Designing an antibody Fv against the Omegavirus minor tail protein

Target sequence: MIDRPVPQMVVVDHGTEAGIDWATCEAPLYGAINGYVRIPEGHPWHGLNYEEIYVEAPGGLTYSENGWIGFDTLHLGDYWPGMRQAGYGPPSFHDMEWDAGMVAEEARLLAQRVAEAAS

Starting heavy and light chains, each numbered sequentially: VH: QVQLVQSGGGLVKPGGSLRLSCAASGFTISENEMSWIRQAPGKGLEWVSDIAKGDDNAEYADFVKGRLTISRDNVKNSMYLHMNSLRVEDTAVYYCARILGGQDVWGQGTLVTVSA VL: EIVMTQSPGTLSLSPGETATLSCRASQMVREILVAWYQQRRGQAPRLLIYGASKRATDTPDRFRGSGSGTDFILTISRLEPEDFAVYYCQYRLHNRVTFGQGTKLEIK

The two are predicted to dock like this:
Amino acid sequence: MIDRPVPQMVVVDHGTEAGIDWATCEAPLYGAINGYVRIPEGHPWHGLNYEEIYVEAPGGLTYSENGWIGFDTLHLGDYWPGMRQAGYGPPSFHDMEWDAGMVAEEARLLAQRVAEAAS
Amino acid sequence: QVQLVQSGGGLVKPGGSLRLSCAASGFTISENEMSWIRQAPGKGLEWVSDIAKGDDNAEYADFVKGRLTISRDNVKNSMYLHMNSLRVEDTAVYYCARILGGQDVWGQGTLVTVSA
Amino acid sequence: EIVMTQSPGTLSLSPGETATLSCRASQMVREILVAWYQQRRGQAPRLLIYGASKRATDTPDRFRGSGSGTDFILTISRLEPEDFAVYYCQYRLHNRVTFGQGTKLEIK
């Protein structure tokens, strides 16, 4: 079992990509899924606030705690089915309709970028 | 009907302990992330902790410093806040809540008074 | 860390008037993460507005939320006696649940 990026958030999927641990977690709002990558000790980004880290991620990084960095999927244009249940309308033509697999793919890409930055 | 009913609380001296209870009806408490929020008399709302669905993994606000622990009883469809080493500044009404965005449920609140 | 600062602390008005309550975030936040709660004397908070502007179930249409970026507003038209209460804004993302310190709306 992987250590959780956020203790109260259930891990949906996880793995290791290019030697870097990644995970996806259930977010508290609208049934969304967030993505996270563990920054190893000794890595240039270890212990940095996400605002100091320049790396591509969906909507940018919004999390840096517990040795993990991460992104959420509730930016302008993002859509989750739980938003309809919460009283939002259906997705607009330009919305990105997320699912858990798409977030896992983005977390793996972020892990690759973290690995590249180590060299 | 979705509802949270709280019990426990009371008067305790500094250094004392209490257990607060939060019973759910209309939904399964173990399938939901849950929150504890407190409010000192005459003051605003302050987040205390969140607990994961399915287990007892939890995040706590810095000011609790390991003095509070959450647990669940799935048979009773309830969660508990175990409070230890209580201080006067812990005097507050404690609320349990399910905060989902658009569909929040709150308990009625339980007063904890810590006084010498 | 994002801090939500509400103003004014206390607002004194009469029934029938319009109240304007402000909530300012210490840095940019997205409206979908912002909520407003009402707390009447002796009661638990209840969700009033979510997504900065969407009314929760049973929220009267005289309650209107707006804003983006760092500035969010709750407007209460045609104040009723039951509207004299304390109002809190809230932001939630990842492991962060942050409340503003509250605005007390009291009868003049």

Every structure and outcome here reflects a computer prediction of the interface, and none comes from a laboratory measurement.

1. Is the heavy E33L variant predicted to bind less or more avidly than the starting design, our first baseline? More avidly. In CDR-H1, E33 only grazes target Q8 and P28, whereas leucine settles against Q8, and heavy D50 gains a hydrogen bond to that glutamine. An uncharged side chain probably fits this partly nonpolar spot better. The replacement is kept.

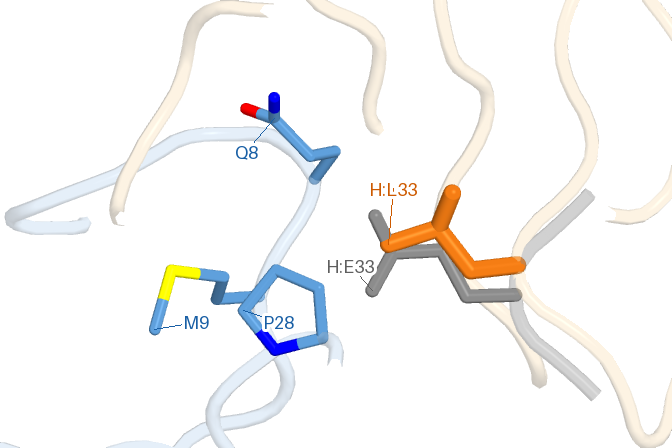
Heavy E33L beside target Q8, M9 and P28, with the old side chain gray, the new one orange and the target blue. Only one of the repeated predictions is pictured each time, with dashes for its possible hydrogen bonds; only those that persist from model to model count as bonds in the text.

2. What does heavy K53E do to predicted recognition of the target? Recognition suffers badly. In CDR-H2, K53 lies against target V10 and forms a salt bridge with E26, while the variant cannot be placed reliably on the target. Reversing the charge likely turns attraction into repulsion. The baseline stands.

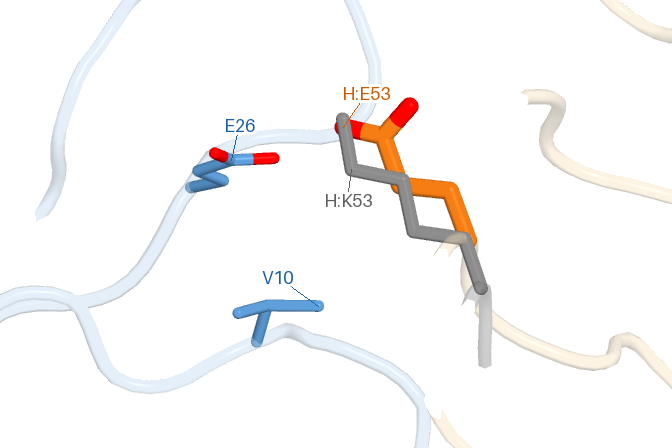
Heavy K53E near target V10 and E26, with the variant laid onto the earlier pose.

3. Does light L93H improve predicted affinity? Yes, it improves. This CDR-L3 leucine rests against target D72, while histidine contacts target T62 and hydrogen-bonds to its backbone. A compact polar ring seems better suited to these polar neighbours. The replacement joins the baseline.

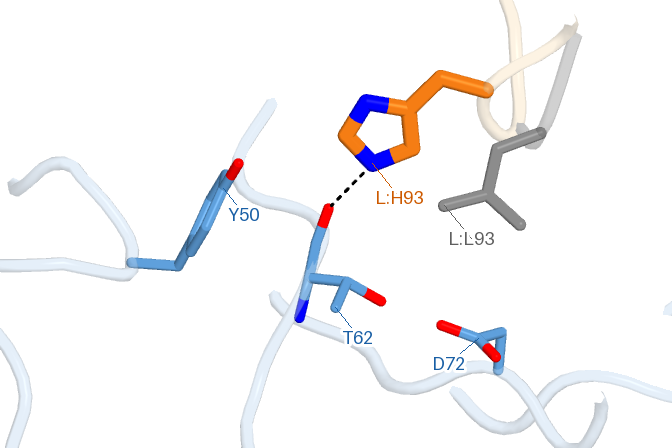
Light L93H among target Y50, T62 and D72.

4. With heavy N57T and light G51L, is binding expected to be less or more avid? Much less avid. Heavy T57 adds target P7 to its contact with R4, and light L51 presses against target Y30 and Y88, which glycine only brushes. However, light R30 loses its salt bridge to target D72, and light K54 its hydrogen bond to the target G87 backbone. The added bulk may displace neighbouring loops, though neither replacement is tested alone. Both are discarded.

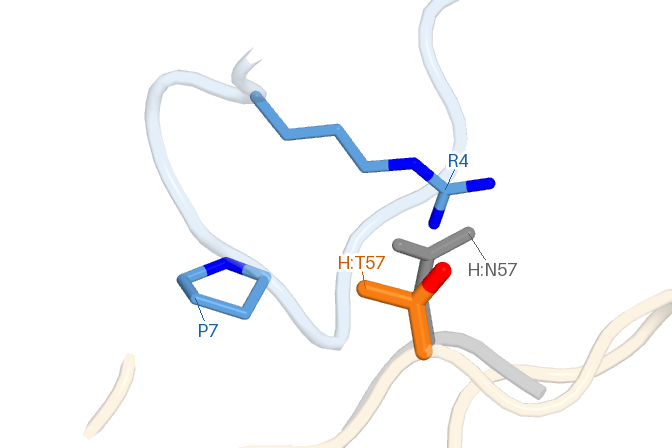
Heavy N57T beside target R4 and P7.

5. How do heavy N57I and light I32R affect modelled recognition? It suffers. Heavy I57 reaches target P7 as well as R4. In CDR-L1, arginine keeps the backbone hydrogen bond to target Y30 and adds bonds to the H75 and D78 backbones, but gives up isoleucine's snug fit against Y30 and Y88. Heavy L33 and D50 also loosen their hold on target Q8. Lost hydrophobic contact may outweigh the new bonds, but either replacement could be responsible. Neither is kept.

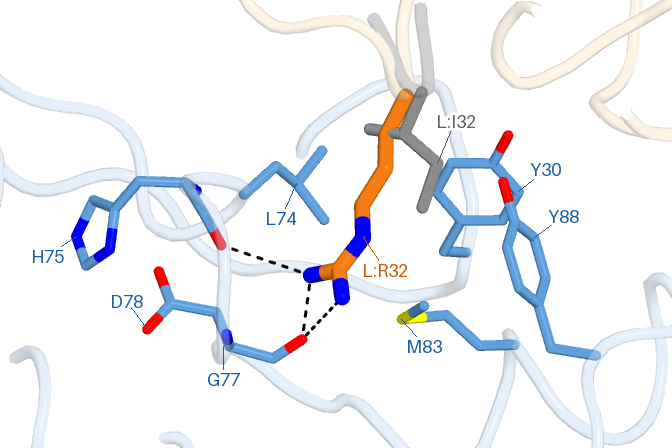
Light I32R among target Y30, L74, H75, D78, M83 and Y88.

6. Do heavy D50T and light N95I raise computed affinity? No, it drops sharply. In the baseline, both residues hydrogen-bond to target Q8, and light N95 also bonds to target E65 and touches Y63. The variant has no dependable binding pose. Disrupting this polar network is a plausible cause, although the two effects cannot be separated. The baseline stays.

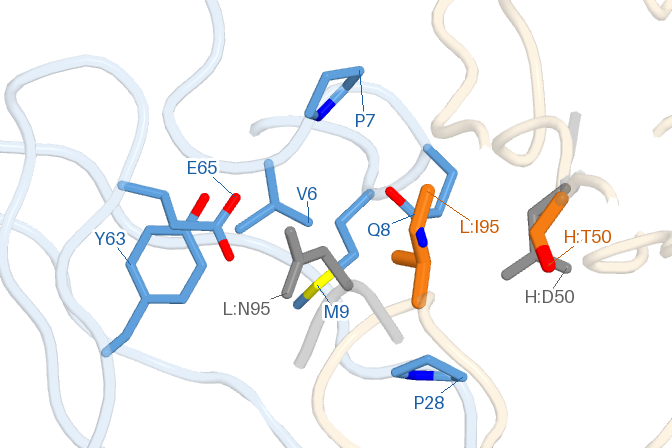
Light N95I and heavy D50T near target Q8, Y63 and E65, with the variant laid onto the earlier pose.

7. Is the variant with heavy G101A and light R92Y predicted to bind less or more avidly? More avidly. In CDR-H3, alanine's methyl group meets target Y30, which glycine hardly reaches. Light Y92 covers both target P28 and L29, where arginine contacts only P28. Both changes plausibly improve the fit to this hydrophobic loop, so neither takes sole credit. Both are carried forward.

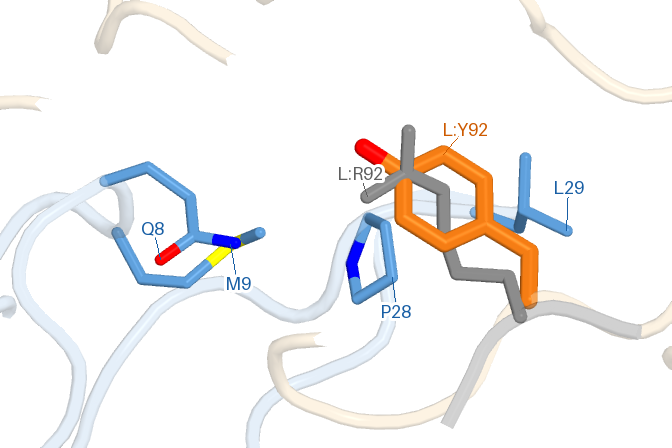
Light R92Y beside target Q8, M9, P28 and L29.

8. What is the effect of light Y92L on predicted recognition? It looks essentially the same. Leucine contacts target P28 and L29 just as tyrosine does, while nearby gains and losses appear to balance. This suggests that hydrophobic bulk matters here more than an aromatic ring. The baseline retains tyrosine.

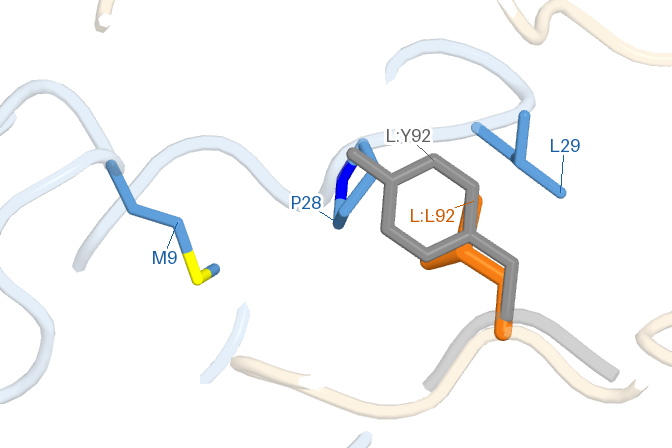
Light Y92L beside target M9, P28 and L29.

9. Do heavy A52T and light H93F improve expected affinity? No, it drops. Heavy T52 stays against target Q8 and adds hydrogen bonds to its backbone and to R4. Light F93 still touches target T62 and D72, but cannot make the hydrogen bond that histidine now forms with D72. That loss may contribute, though the pairing leaves the cause open. Both are set aside.

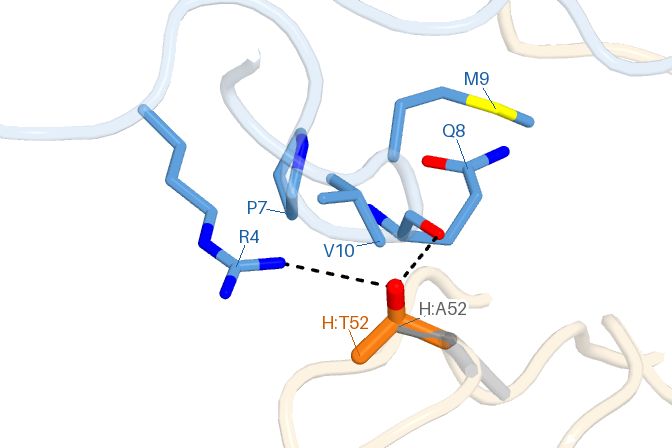
Heavy A52T near target R4, P7, Q8, M9 and V10.

10. Does light R30G make modelled binding less or more avid? Less avid. This CDR-L1 arginine forms a salt bridge with target D72 and a hydrogen bond with H75. Glycine merely skims target L74, and light L33 slips away from target L29 and Y30. The arginine probably both anchors the loop and positions its neighbours, and it stays.

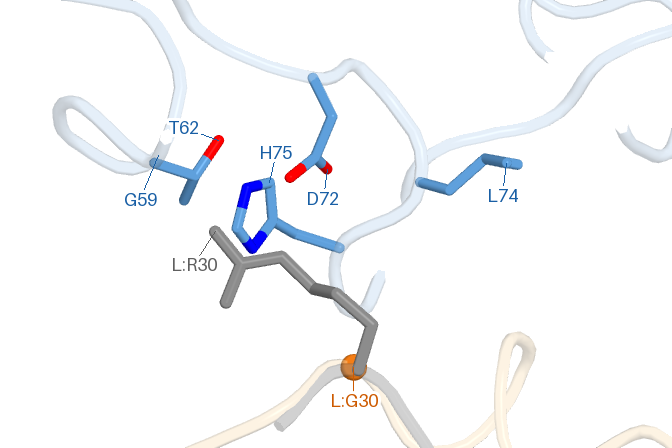
Light R30G near target D72, L74 and H75.

11. How does predicted recognition respond to light Q27R and light Y50F? It is essentially unchanged. Light R27 preserves a hydrogen bond to target Y50 and adds a salt bridge to E51. In the framework, light F50 remains against target A86 and Y88 but lacks the hydroxyl that bonds to the A86 backbone. The effects may cancel, or both may be small. Neither replacement is adopted.

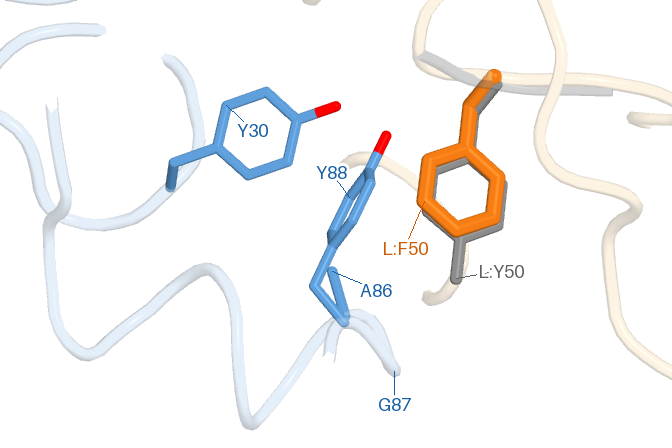
Light Y50F beside target Y30, A86, G87 and Y88.

12. Is computed affinity higher with heavy I51F and heavy Q103S? No, it is lower. Heavy I51 only grazes target Q8, and heavy Q103 only grazes target Q85 and A86. Neither new residue holds a lasting contact, so direct interactions explain little. Heavy L33 loses target M9 and P28, hinting at an indirect change in loop shape. The baseline is unchanged.

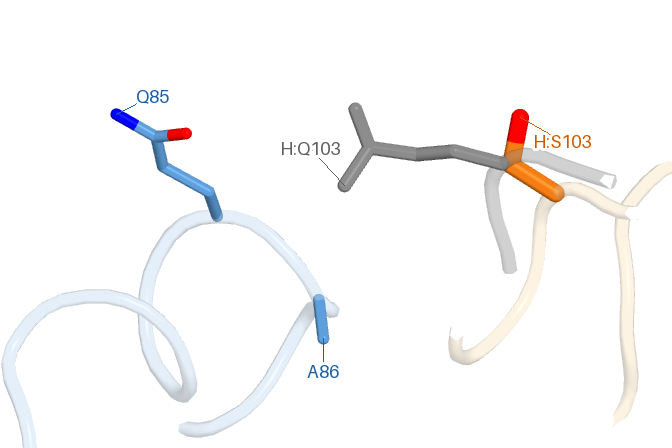
Heavy Q103S near target Q85 and A86.

13. Should the variant with light Q27H and light L33G bind less or more avidly, according to the prediction? Far less avidly. Light H27 trades a hydrogen bond to target Y50 for one to E51. Light L33 nestles among target L29, Y30 and L74, whereas glycine scarcely reaches L29. Emptying this hydrophobic site is the likelier cause, though it is not tested alone. Both are rejected.

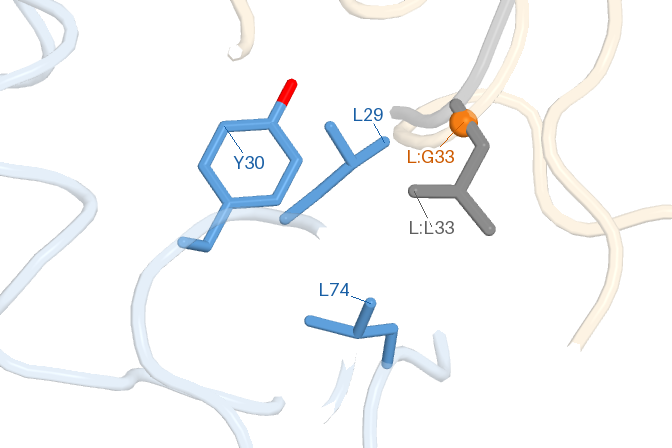
Light L33G beside target L29, Y30 and L74.

14. What happens to modelled recognition with light Y92D? It suffers greatly. Aspartate loses tyrosine's contact with target P28 and only brushes L29, while light H93 loses its hydrogen bond to target D72. Since leucine serves about as well as tyrosine, a short, charged side chain appears poorly matched to this nonpolar patch. Tyrosine remains.

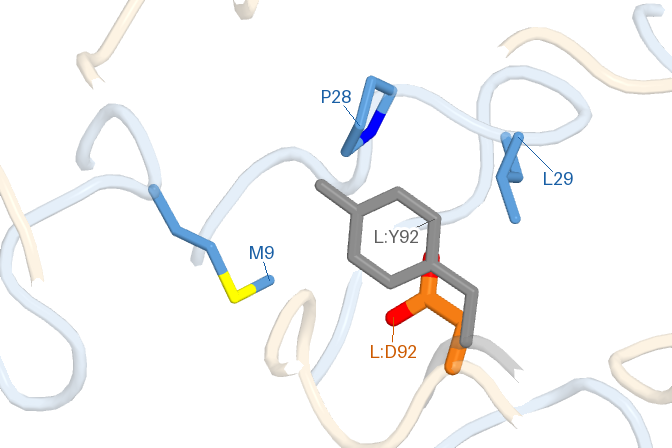
Light Y92D beside target M9, P28 and L29.

15. Does light H93R increase predicted affinity? No, it falls. Arginine still touches target T62 and D72 and hydrogen-bonds to target Y50 and the T62 backbone. Yet histidine's bond to D72 disappears, with no salt bridge in its place. Polarity alone seems insufficient, and histidine's size and shape may matter too. Histidine is retained.

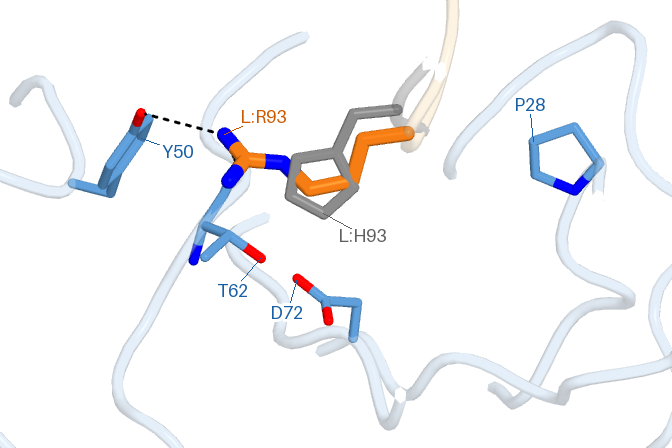
Light H93R among target P28, Y50, T62 and D72.

The best design comes from round 7 and carries heavy E33L and G101A with light R92Y and L93H. It is predicted to bind far better than the starting design, with a confidently modelled interface.

Its sequence is: VH: QVQLVQSGGGLVKPGGSLRLSCAASGFTISENLMSWIRQAPGKGLEWVSDIAKGDDNAEYADFVKGRLTISRDNVKNSMYLHMNSLRVEDTAVYYCARILAGQDVWGQGTLVTVSA VL: EIVMTQSPGTLSLSPGETATLSCRASQMVREILVAWYQQRRGQAPRLLIYGASKRATDTPDRFRGSGSGTDFILTISRLEPEDFAVYYCQYYHHNRVTFGQGTKLEIK

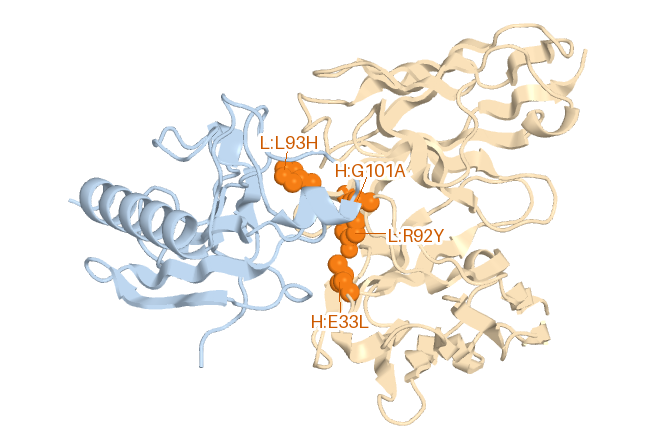
The final complex, with the target pale blue, the binder pale orange and side chains that differ from the start as orange spheres.

The predictions favor nonpolar contact around the target's P28–Y30 loop and nearby M9, L74 and Y88. That means leucine at heavy 33, tyrosine or leucine at light 92, and, on evidence from paired replacements, heavy A101 and light I32 and L33.

Around that patch, they favor matched polar partners: heavy K53 for target E26, light R30 for target D72 and H75, and light H93 for target T62 and D72. Heavy D50 and light N95, tested only together, serve target Q8 and E65. Light H94 near target Y36 and T62, and the salt bridges from heavy D55 to target R4 and light R96 to target E65, also feature in the interface but go untested.

The predictions discourage acidic residues at heavy 53 or light 92, arginine at light 93, and glycine at light 30 and probably light 33. They also give little support to adding hydrogen bonds or bulk at the expense of these established contacts.